# A nanobody against archaeal nascent polypeptide-associated complex protein

The target is the nascent polypeptide-associated complex protein from Archaea.

Target sequence: MQRRINPREANRMMQRMGMQLKQIDDVTRVVIESATKKIIIDEPEVAIVTVQGQTVYQVGGGRTREEGPASASSDEDAKLVAAQAGVSAEEATNALRQSGGDLAQAIILLKQKKPS

Starting nanobody, numbered sequentially rather than by an antibody scheme: QVQLVESGGGMVQPGGSLRLSCAASGFTLSFYIMSWVRRAPGKGPEWVSDIIGLVGMTWYADSVKGRFTISRDNAKNTLYLQMNSLKPEDTALYYCARASLNTDKDLEHWGQGTQVTVSS

Predicted complex (target, then binder):
């Protein structure tokens, strides 16, 4: 197949315009962590874009999930609490919300409600 | 999973116009060089046009310059080919294809194609 532009020539032309895009292969995860939540992107596409010395990271694709503040705890915390207290994941999530994300307190709360 | 799905083909008379679309999923179109390639009956693949997704720089085969326009909408993750002043020699199965900016490798992925037929 005869193309007019190949990747090396395309990159040279972009560089002459003060631009560069570098794809990062094999990224397994990107985590964006703020004071109130964590955004987790599994198997994303990631590129570094340089425009006149400014660097921008672009993230696309992948599978996205959010973990909220302690009152809306992670799926993993809910699974741990559910397993330890012998309750459903929904019940564990609610207990974690009531306990401000404290696993030990959520387990104590659930065990006080559940006869053994 | 990377997918490219072409649409917009059909039958037109000489001098007519068609707009092809290529819906991309499983990857971010602005990260790549995107191409239109065509295959006429009984012939090998022929390169038509390239675009750098991020910046929109474009290139065309001499046979289509001035008649075809490649474009993209990065927000819709979609590639387009506007074909004007169509000729019988433009009759072909049209594919969109992807190439990485990081590698010397040729086209990595392409779609199933959409048929364009130009006849009286």
């Amino acid at each position: 197949m005869q193309r007019r532009i190949n990747p090396r020539e395309a990159n040279r032309m972009m560089q002459r315009m003060g631009m560069q895009l570098k794809q990062i292969d094999d990224v397994t995860r990107v985590v964006i962590e703020s004071a109130t939540k964590k955004i987790i992107i599994d198997e994303p596409e990631v590129a570094i874009v340089t425009v006149q010395g400014q660097t921008v990271y672009q993230v696309g694709g992948g599978r996205t999930r959010e973990e909220g503040p302690a009152s809306a705890s992670s799926d993993e915390d809910a699974k741990l609490v559910a397993a330890q207290a012998g309750v459903s994941a929904e019940e564990a999530t609610n207990a974690l919300r009531q306990s401000g994300g404290d696993l030990a307190q959520a387990i104590i709360l659930l065990k006080q409600k559940k006869p053994s | 999973q990377v997918q490219l799905v072409e649409s917009g083909g059909g039958m037109v008379q000489p001098g007519g116009s068609l707009r092809l679309s290529c819906a991309a999923s499983g990857f971010t179109l602005s990260f790549y060089i995107m191409s239109w390639v065509r295959r006429a009956p009984g012939k090998g693949p022929e390169w038509v046009s390239d675009i750098i997704g991020l910046v929109g720089m474009t290139w065309y085969a001499d046979s289509v310059k001035g008649r075809f326009t490649i474009s993209r909408d990065n927000a819709k993750n979609t590639l387009y080919l506007q074909m004007n002043s169509l000729k019988p020699e433009d009759t072909a199965l049209y594919y969109c294809a992807r190439a990485s900016l990081n590698t010397d490798k040729d086209l990595e992925h392409w779609g199933q194609g959409t048929q364009v037929t130009v006849s009286s």

All structures and outcomes here are computed, and none has been confirmed by experiment.

## CDR1 and the base of CDR3

The first mutant carries Tyr32→Asp in CDR1. Judged against the starting design, it probably weakens predicted binding. The binder's Tyr32 lies against Glu45, on a strand of the target, and hydrogen bonds to it. With aspartate there, the nanobody cannot be placed reliably, so there are no new contacts to inspect. A plausible reading is that the edit removes both the ring and the hydroxyl donor while bringing a negative charge close to the glutamate. The starting design remains the current lead.

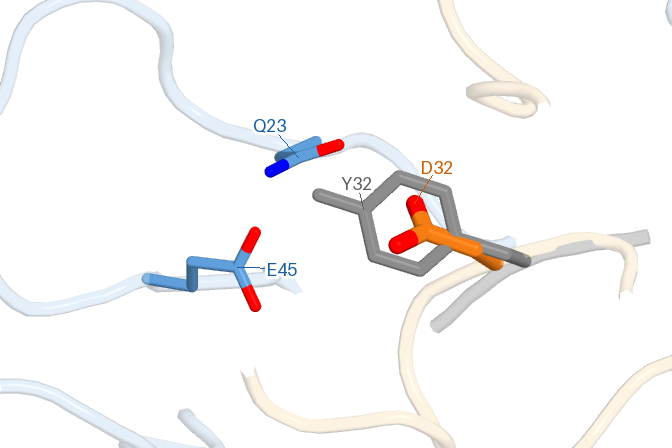
Tyr32→Asp is shown with the old side chain in gray, the new one in orange and the target's Gln23 and Glu45 in blue. These views use one predicted model apiece and draw its polar contacts as dashes; the text goes by what most predictions agree on, which may be fewer bonds.

For Ala99→Gly, at the base of CDR3, the predicted binding outlook is positive. The alanine has no consistent contact with the target, and the glycine only grazes the target's Arg4. The more interesting change is in CDR1, where the binder's Ile33 now rests against the target's Ile5. Losing a methyl group frees space and relaxes the backbone, which may let the target's N-terminal segment settle closer. This mutant becomes the current lead, and Gly99 is carried forward.

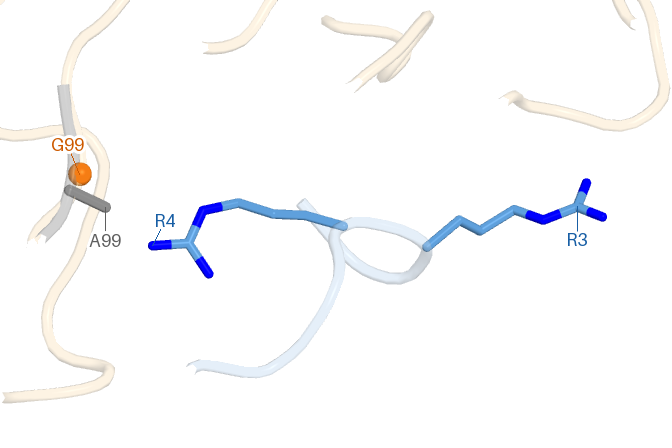
Ala99→Gly is shown with the target's Arg3 and Arg4.

## Along the CDR3 loop

With Thr103→Ile, the binder's predicted hold on the target loosens sharply. Thr103 only brushes Pro7, at the start of the target's helix, yet the mutant has no dependable binding mode. So light a contact does not explain so large a loss. Both side chains are beta-branched, so the difference may lie in the missing hydroxyl or the added bulk. The threonine stays.

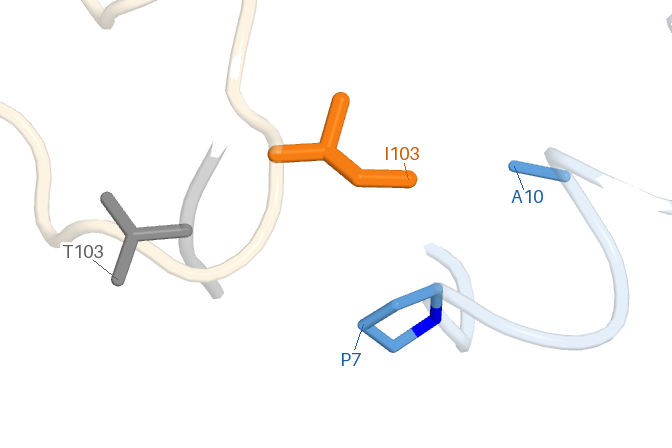
Thr103→Ile is shown with the target's Pro7 and Ala10.

Compared with the current lead, Ser100→Phe is predicted to diminish binding. Serine and phenylalanine both make only glancing contact with the target's Pro7, so the ring finds no real surface to cover. Meanwhile the binder's Ile33 comes away from the target's Ile5. The likely trouble is indirect, with a bulky neighbor undoing the arrangement that Gly99 allows. The edit is dropped.

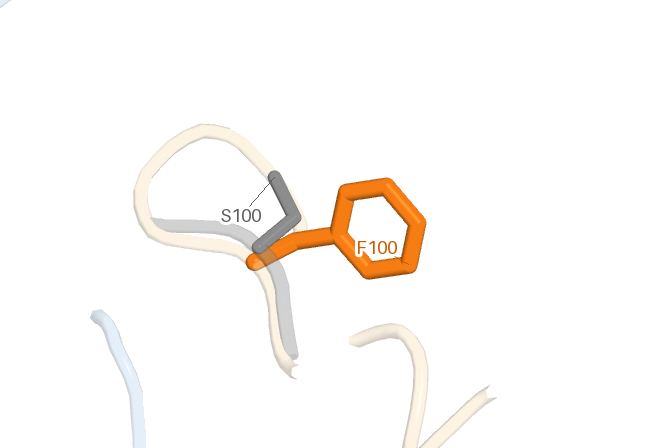
Ser100→Phe is shown with no target residue near enough to be drawn.

For Asn102→Asp, the computed outlook is strongly negative. The binder's Asn102 hydrogen bonds to the backbone of the target's Gln23, whereas the aspartate mutant yields no trustworthy complex. The two side chains are nearly the same shape, which points to chemistry as the cause. An amide can donate a hydrogen bond to a backbone carbonyl, but a carboxylate cannot, and its charge is costly to take out of water. The current lead is unchanged.

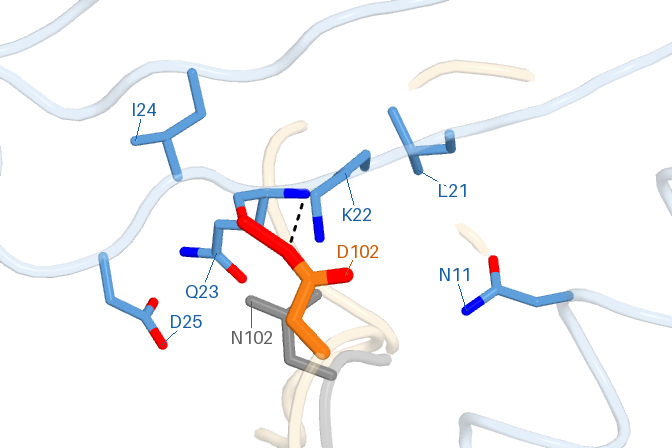
Asn102→Asp is shown with the target's Asn11 and the stretch from Leu21 to Asp25.

## Around the target's N-terminal segment and helix

With Ser35→Tyr in CDR1, the modelled grip on the target weakens. The serine scarcely reaches the target's Arg4. The tyrosine lies against that arginine, hydrogen bonds to it and also bonds to the backbone of the target's Ile5, all of which looks attractive. However, the binder's Asp50 loses its own hydrogen bond to that backbone, and the binder's Ile33 loses its packing against the same residue. The tyrosine seems to displace interactions worth more than those it brings, and Ser35 is kept.

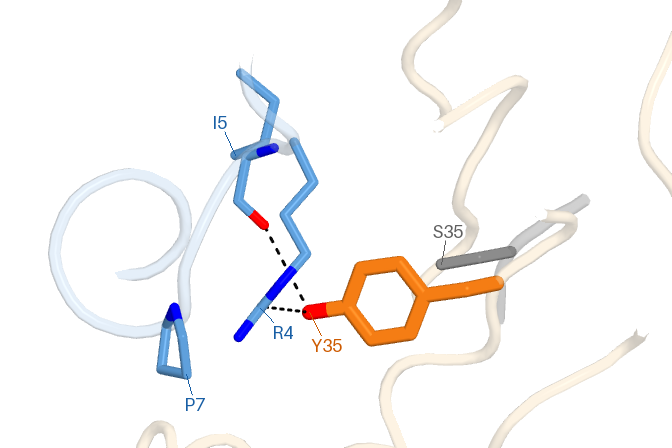
Ser35→Tyr is shown with the target's Arg4, Ile5 and Pro7.

Set against the current lead, Leu101→Val in CDR3 lowers predicted binding. The leucine engages the target's helix, hydrogen bonding through its backbone to Asn11 and leaning on Met14. The valine engages a target strand instead, touching Leu21 and Gln23 and making its backbone bond to Gln23. Elsewhere, the binder's Ile52, Ala61 and Ser100 pick up contacts with the target's Ala10, Gln2 and Gln23, respectively. These gains apparently fail to replace the link to the helix, which the shorter side chain may be unable to support. Leu101 stays.

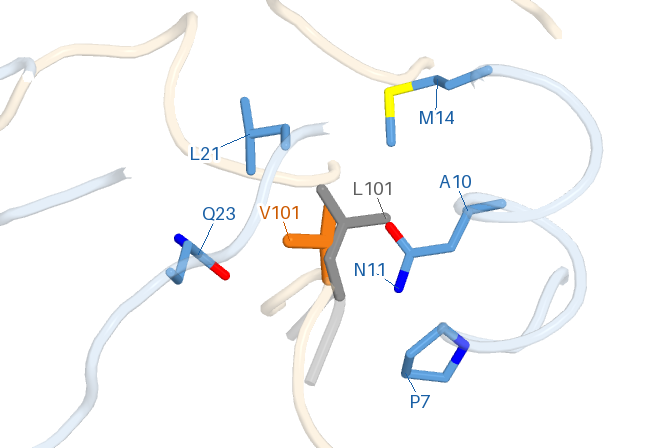
Leu101→Val is shown with target residues including Asn11, Met14, Leu21 and Gln23.

## CDR2 and its neighboring loops

The next mutant combines edits in CDR1 and CDR2, Ile33→Leu/Val55→Thr, and its predicted outlook is favorable. Leu33 keeps the contact with the target's Ile5. Thr55 still meets the target's Met19, as the valine does, and also reaches its Met14. Other binder residues gain packing too: Phe31 against the target's Gln23, Tyr32 against its Glu45 and Leu54 against its Met19.

Both edits roughly preserve side-chain size, and the spread of new contacts suggests a small adjustment that seats CDR1 and CDR2 more snugly. Because they arrive together, neither can be given the credit alone. Both join Gly99 in the current lead.

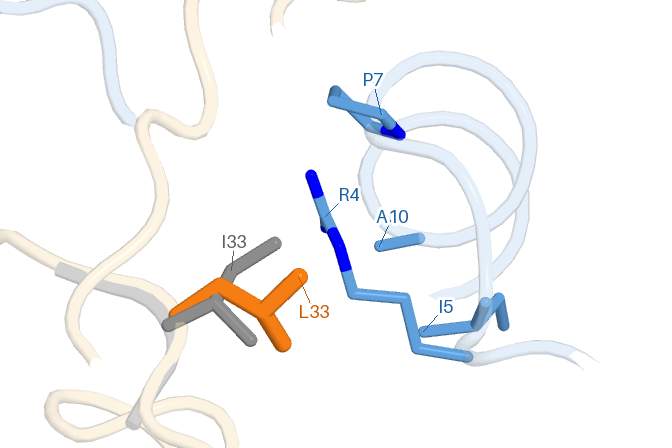
Ile33→Leu is shown with the target's Arg4, Ile5, Pro7 and Ala10.

With Ile52→Leu/Leu101→Phe, the predicted hold becomes far weaker. In the current lead, these CDR2 and CDR3 residues converge on the target's helix. Ile52 sits against its Ala10 and Met14, while Leu101 touches Met14 and bonds to Asn11. The mutant has no reliable placement. Shifting a branch point and adding a ring around the same methionine could spoil a close fit, although the two effects cannot be separated. Neither edit is kept.

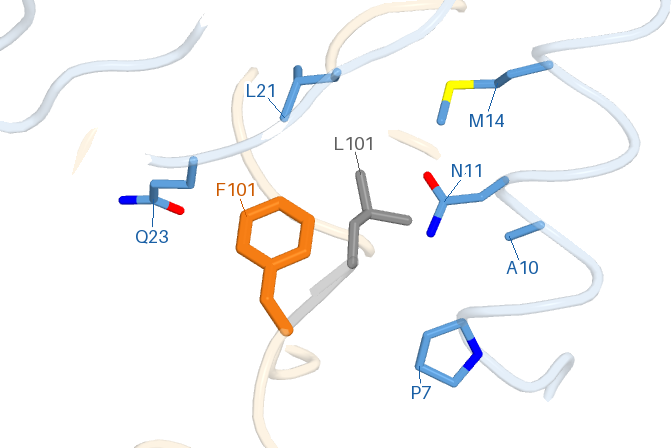
Leu101→Phe is laid onto the earlier design's pose, with target residues including Ala10, Asn11, Met14 and Leu21.

Relative to the current lead, Leu54→Lys greatly diminishes predicted binding. The binder's Leu54 nestles against Met19, Leu21 and Val49, a hydrophobic patch on the target's strands. With lysine, no convincing complex emerges. Those target side chains offer nothing to compensate an ammonium group, so the lysine would presumably have to bury its charge or turn away and leave the patch uncovered. The leucine is retained.

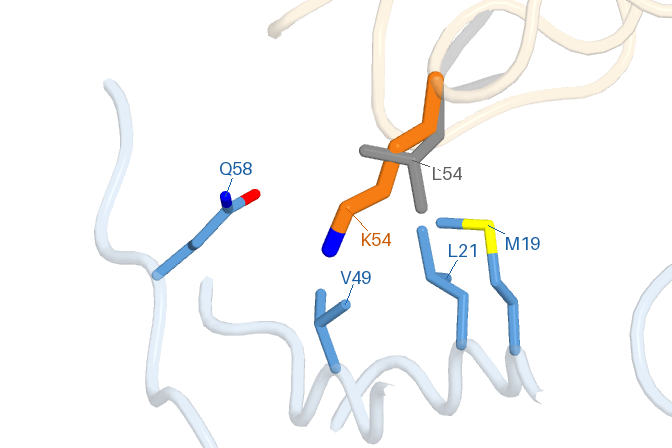
Leu54→Lys is laid onto the earlier design's pose, with the target's Met19, Leu21, Val49 and Gln58.

## The face of the target's helix

Thr103→Ile comes up again, now alongside Leu33 and Thr55, and the computed outlook is strongly negative. This time there is a complex to examine. Where the threonine skims the target's Pro7, the isoleucine presses against its Pro7, Ala10 and Asn11, and the nanobody shifts position. The binder's Phe31 trades packing against the target's Gln23 for a backbone hydrogen bond to it, and reaches the target's Val59 and Gly60. The binder's Tyr32 loses its bond to Gln23, and Leu33 parts from the target's Ile5.

The extra packing seems to come at the price of moving the rest of the interface. Isoleucine fares badly here in both backgrounds, and Thr103 stays.

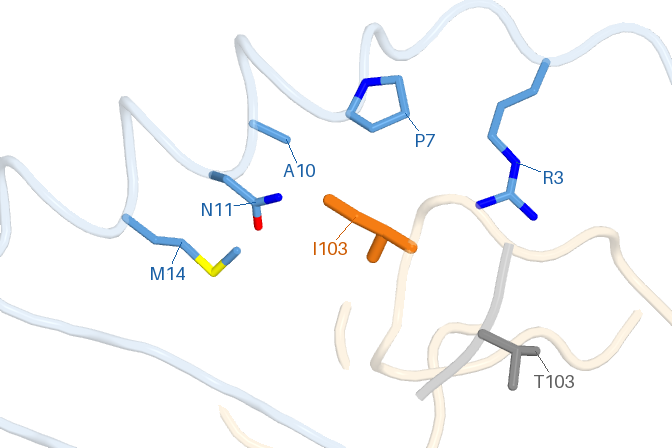
Thr103→Ile is shown with the old binder laid onto the new pose, among target residues including Pro7, Ala10 and Asn11.

With Met57→Phe in CDR2, the modelled hold loosens. Either side chain touches Met13, Met14 and Met17 on the target's helix, but in the mutant the binder's Leu54 loses contact with the target's Met19. A flexible methionine can mold itself to such a cluster, whereas a rigid ring may prop the loop slightly away from it. The current lead keeps Met57.

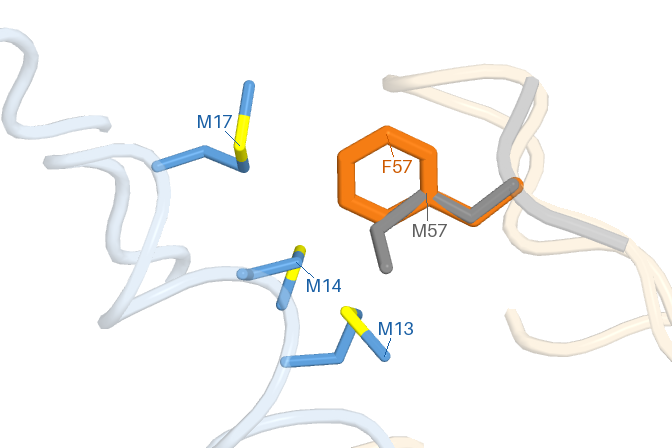
Met57→Phe is shown with the target's Met13, Met14 and Met17.

## The aromatic residues of CDR1 and CDR2

Judged against the current lead, Tyr32→Asn is expected to bind far less well. By this stage the binder's Tyr32 both packs against and hydrogen bonds to the target's Gln23 and Glu45. The asparagine mutant cannot be positioned with any certainty. Since asparagine is neutral, charge repulsion cannot be the whole story at this position. What it shares with the earlier aspartate is a short side chain without a ring, so reach and packing surface are probably what matter. Tyr32 stays.

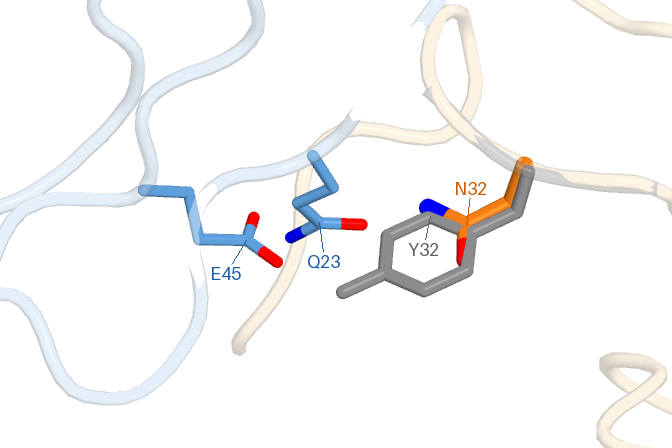
Tyr32→Asn is laid onto the earlier design's pose, with the target's Gln23 and Glu45.

For Trp59→Leu in CDR2, the predicted outlook is much poorer. The tryptophan spans Ile5 in the target's N-terminal segment and Met13 in its helix, and without it the binding mode is left unresolved. Leucine is hydrophobic too, but is probably too small to bridge those residues as the broad indole does. The edit is not carried forward.

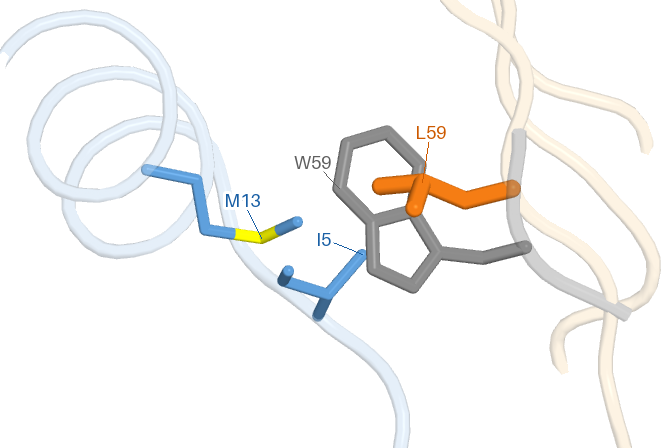
Trp59→Leu is shown with the target's Ile5 and Met13.

## CDR3 and CDR1 beside the target's strands

With Asn102→Gln, the binder's predicted hold on the target tightens. Glutamine preserves both the packing against the target's Gln23 and the hydrogen bond to its backbone, and adds contact with the neighboring Lys22. In CDR1, the binder's Thr28 also comes to rest on the target's Gly60. Taken with the aspartate result, this suggests that the position needs a neutral amide and benefits from the reach of an extra methylene. Gln102 becomes part of the current lead.

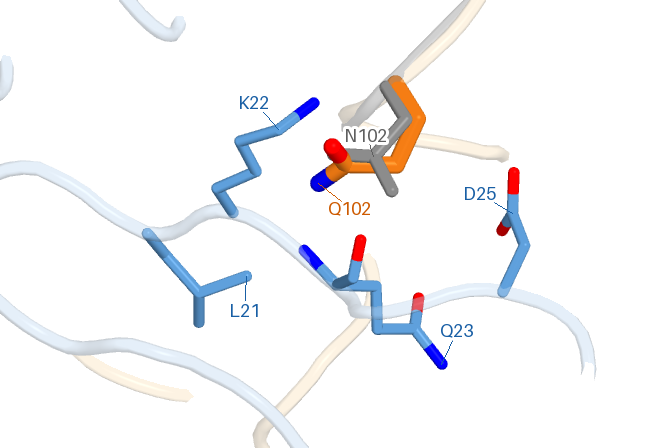
Asn102→Gln is shown with the target's Leu21, Lys22, Gln23 and Asp25.

Compared with that lead, Phe27→Tyr/Ser100→Leu greatly reduces predicted binding. Both original residues are peripheral, with Phe27 just reaching the target's Glu45 and Ser100 its Pro7. The mutant gives no well-defined complex, and the contacts do not say why. Trouble from a larger residue at binder position 100 would agree with the phenylalanine mutant, but the new hydroxyl in CDR1 could also contribute. Both edits are dropped.

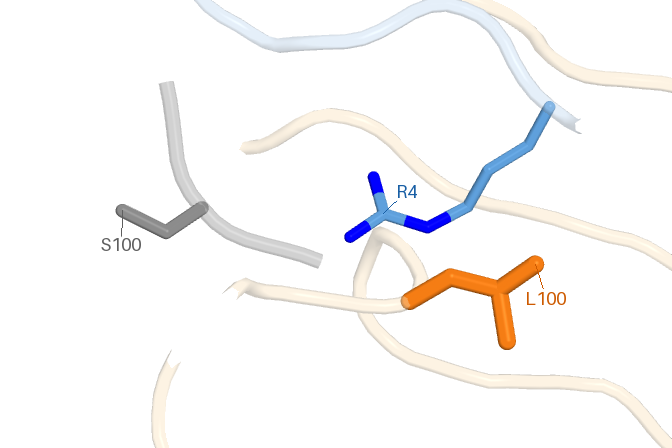
Ser100→Leu is laid onto the earlier design's pose, with the target's Arg4.

For Ser100→Trp, the computed outlook is strongly unfavorable. The serine has only its faint contact with the target's Pro7 to lose, yet tryptophan leaves the nanobody without a credible placement. Every mutant with a larger, hydrophobic residue here fares worse, which suggests that a small or polar side chain helps CDR3 keep its shape. Ser100 is retained.

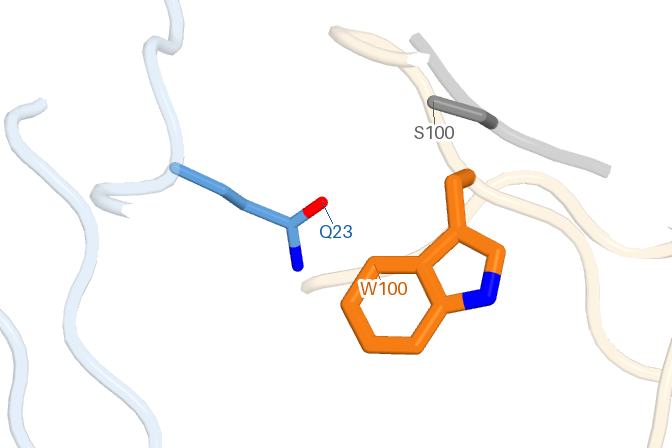
Ser100→Trp is shown with the target's Gln23.

## The whole interface

The best design overall carries Ile33→Leu/Val55→Thr/Ala99→Gly/Asn102→Gln. It is predicted to bind far better than the starting nanobody, and its interface is modelled with confidence.

Final sequence: QVQLVESGGGMVQPGGSLRLSCAASGFTLSFYLMSWVRRAPGKGPEWVSDIIGLTGMTWYADSVKGRFTISRDNAKNTLYLQMNSLKPEDTALYYCARGSLQTDKDLEHWGQGTQVTVSS

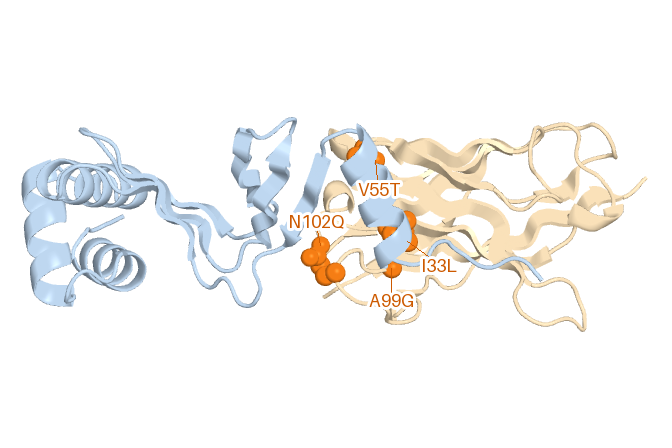
The final complex is shown with the target in pale blue, the binder in pale orange and the side chains that differ from the start as orange spheres.

The predictions favor a binder that holds the target's N-terminal segment, helix and strands at the same time. The segment from Gln2 to Ile5 lies across the binder's Leu33, Trp47, Asp50, Trp59, Asp62, Lys105 and Leu107. An aliphatic contact from binder position 33 to the target's Ile5 appears worth protecting, since it arrives with Gly99 and vanishes in several poorer mutants.

The target's methionine-rich helix and adjoining strand patch call for closely fitted, mostly hydrophobic side chains. On the binder, the predictions favor Ile52 and Leu101 at the helix, leucine at 54, flexible methionine at 57 and broad tryptophan at 59, with threonine accommodated at 55. The more polar surface around the target's Gln23 and Glu45 suits aromatic rings and neutral hydrogen bond donors, which the binder supplies through Thr28, Phe31, Tyr32 and Gln102.

The predictions argue against lysine at binder position 54, a carboxylate at 102, shorter side chains at 32, 59 and 101, and added bulk at 35, 57, 100 and 103. They favor conservative edits that extend the existing contacts without displacing them.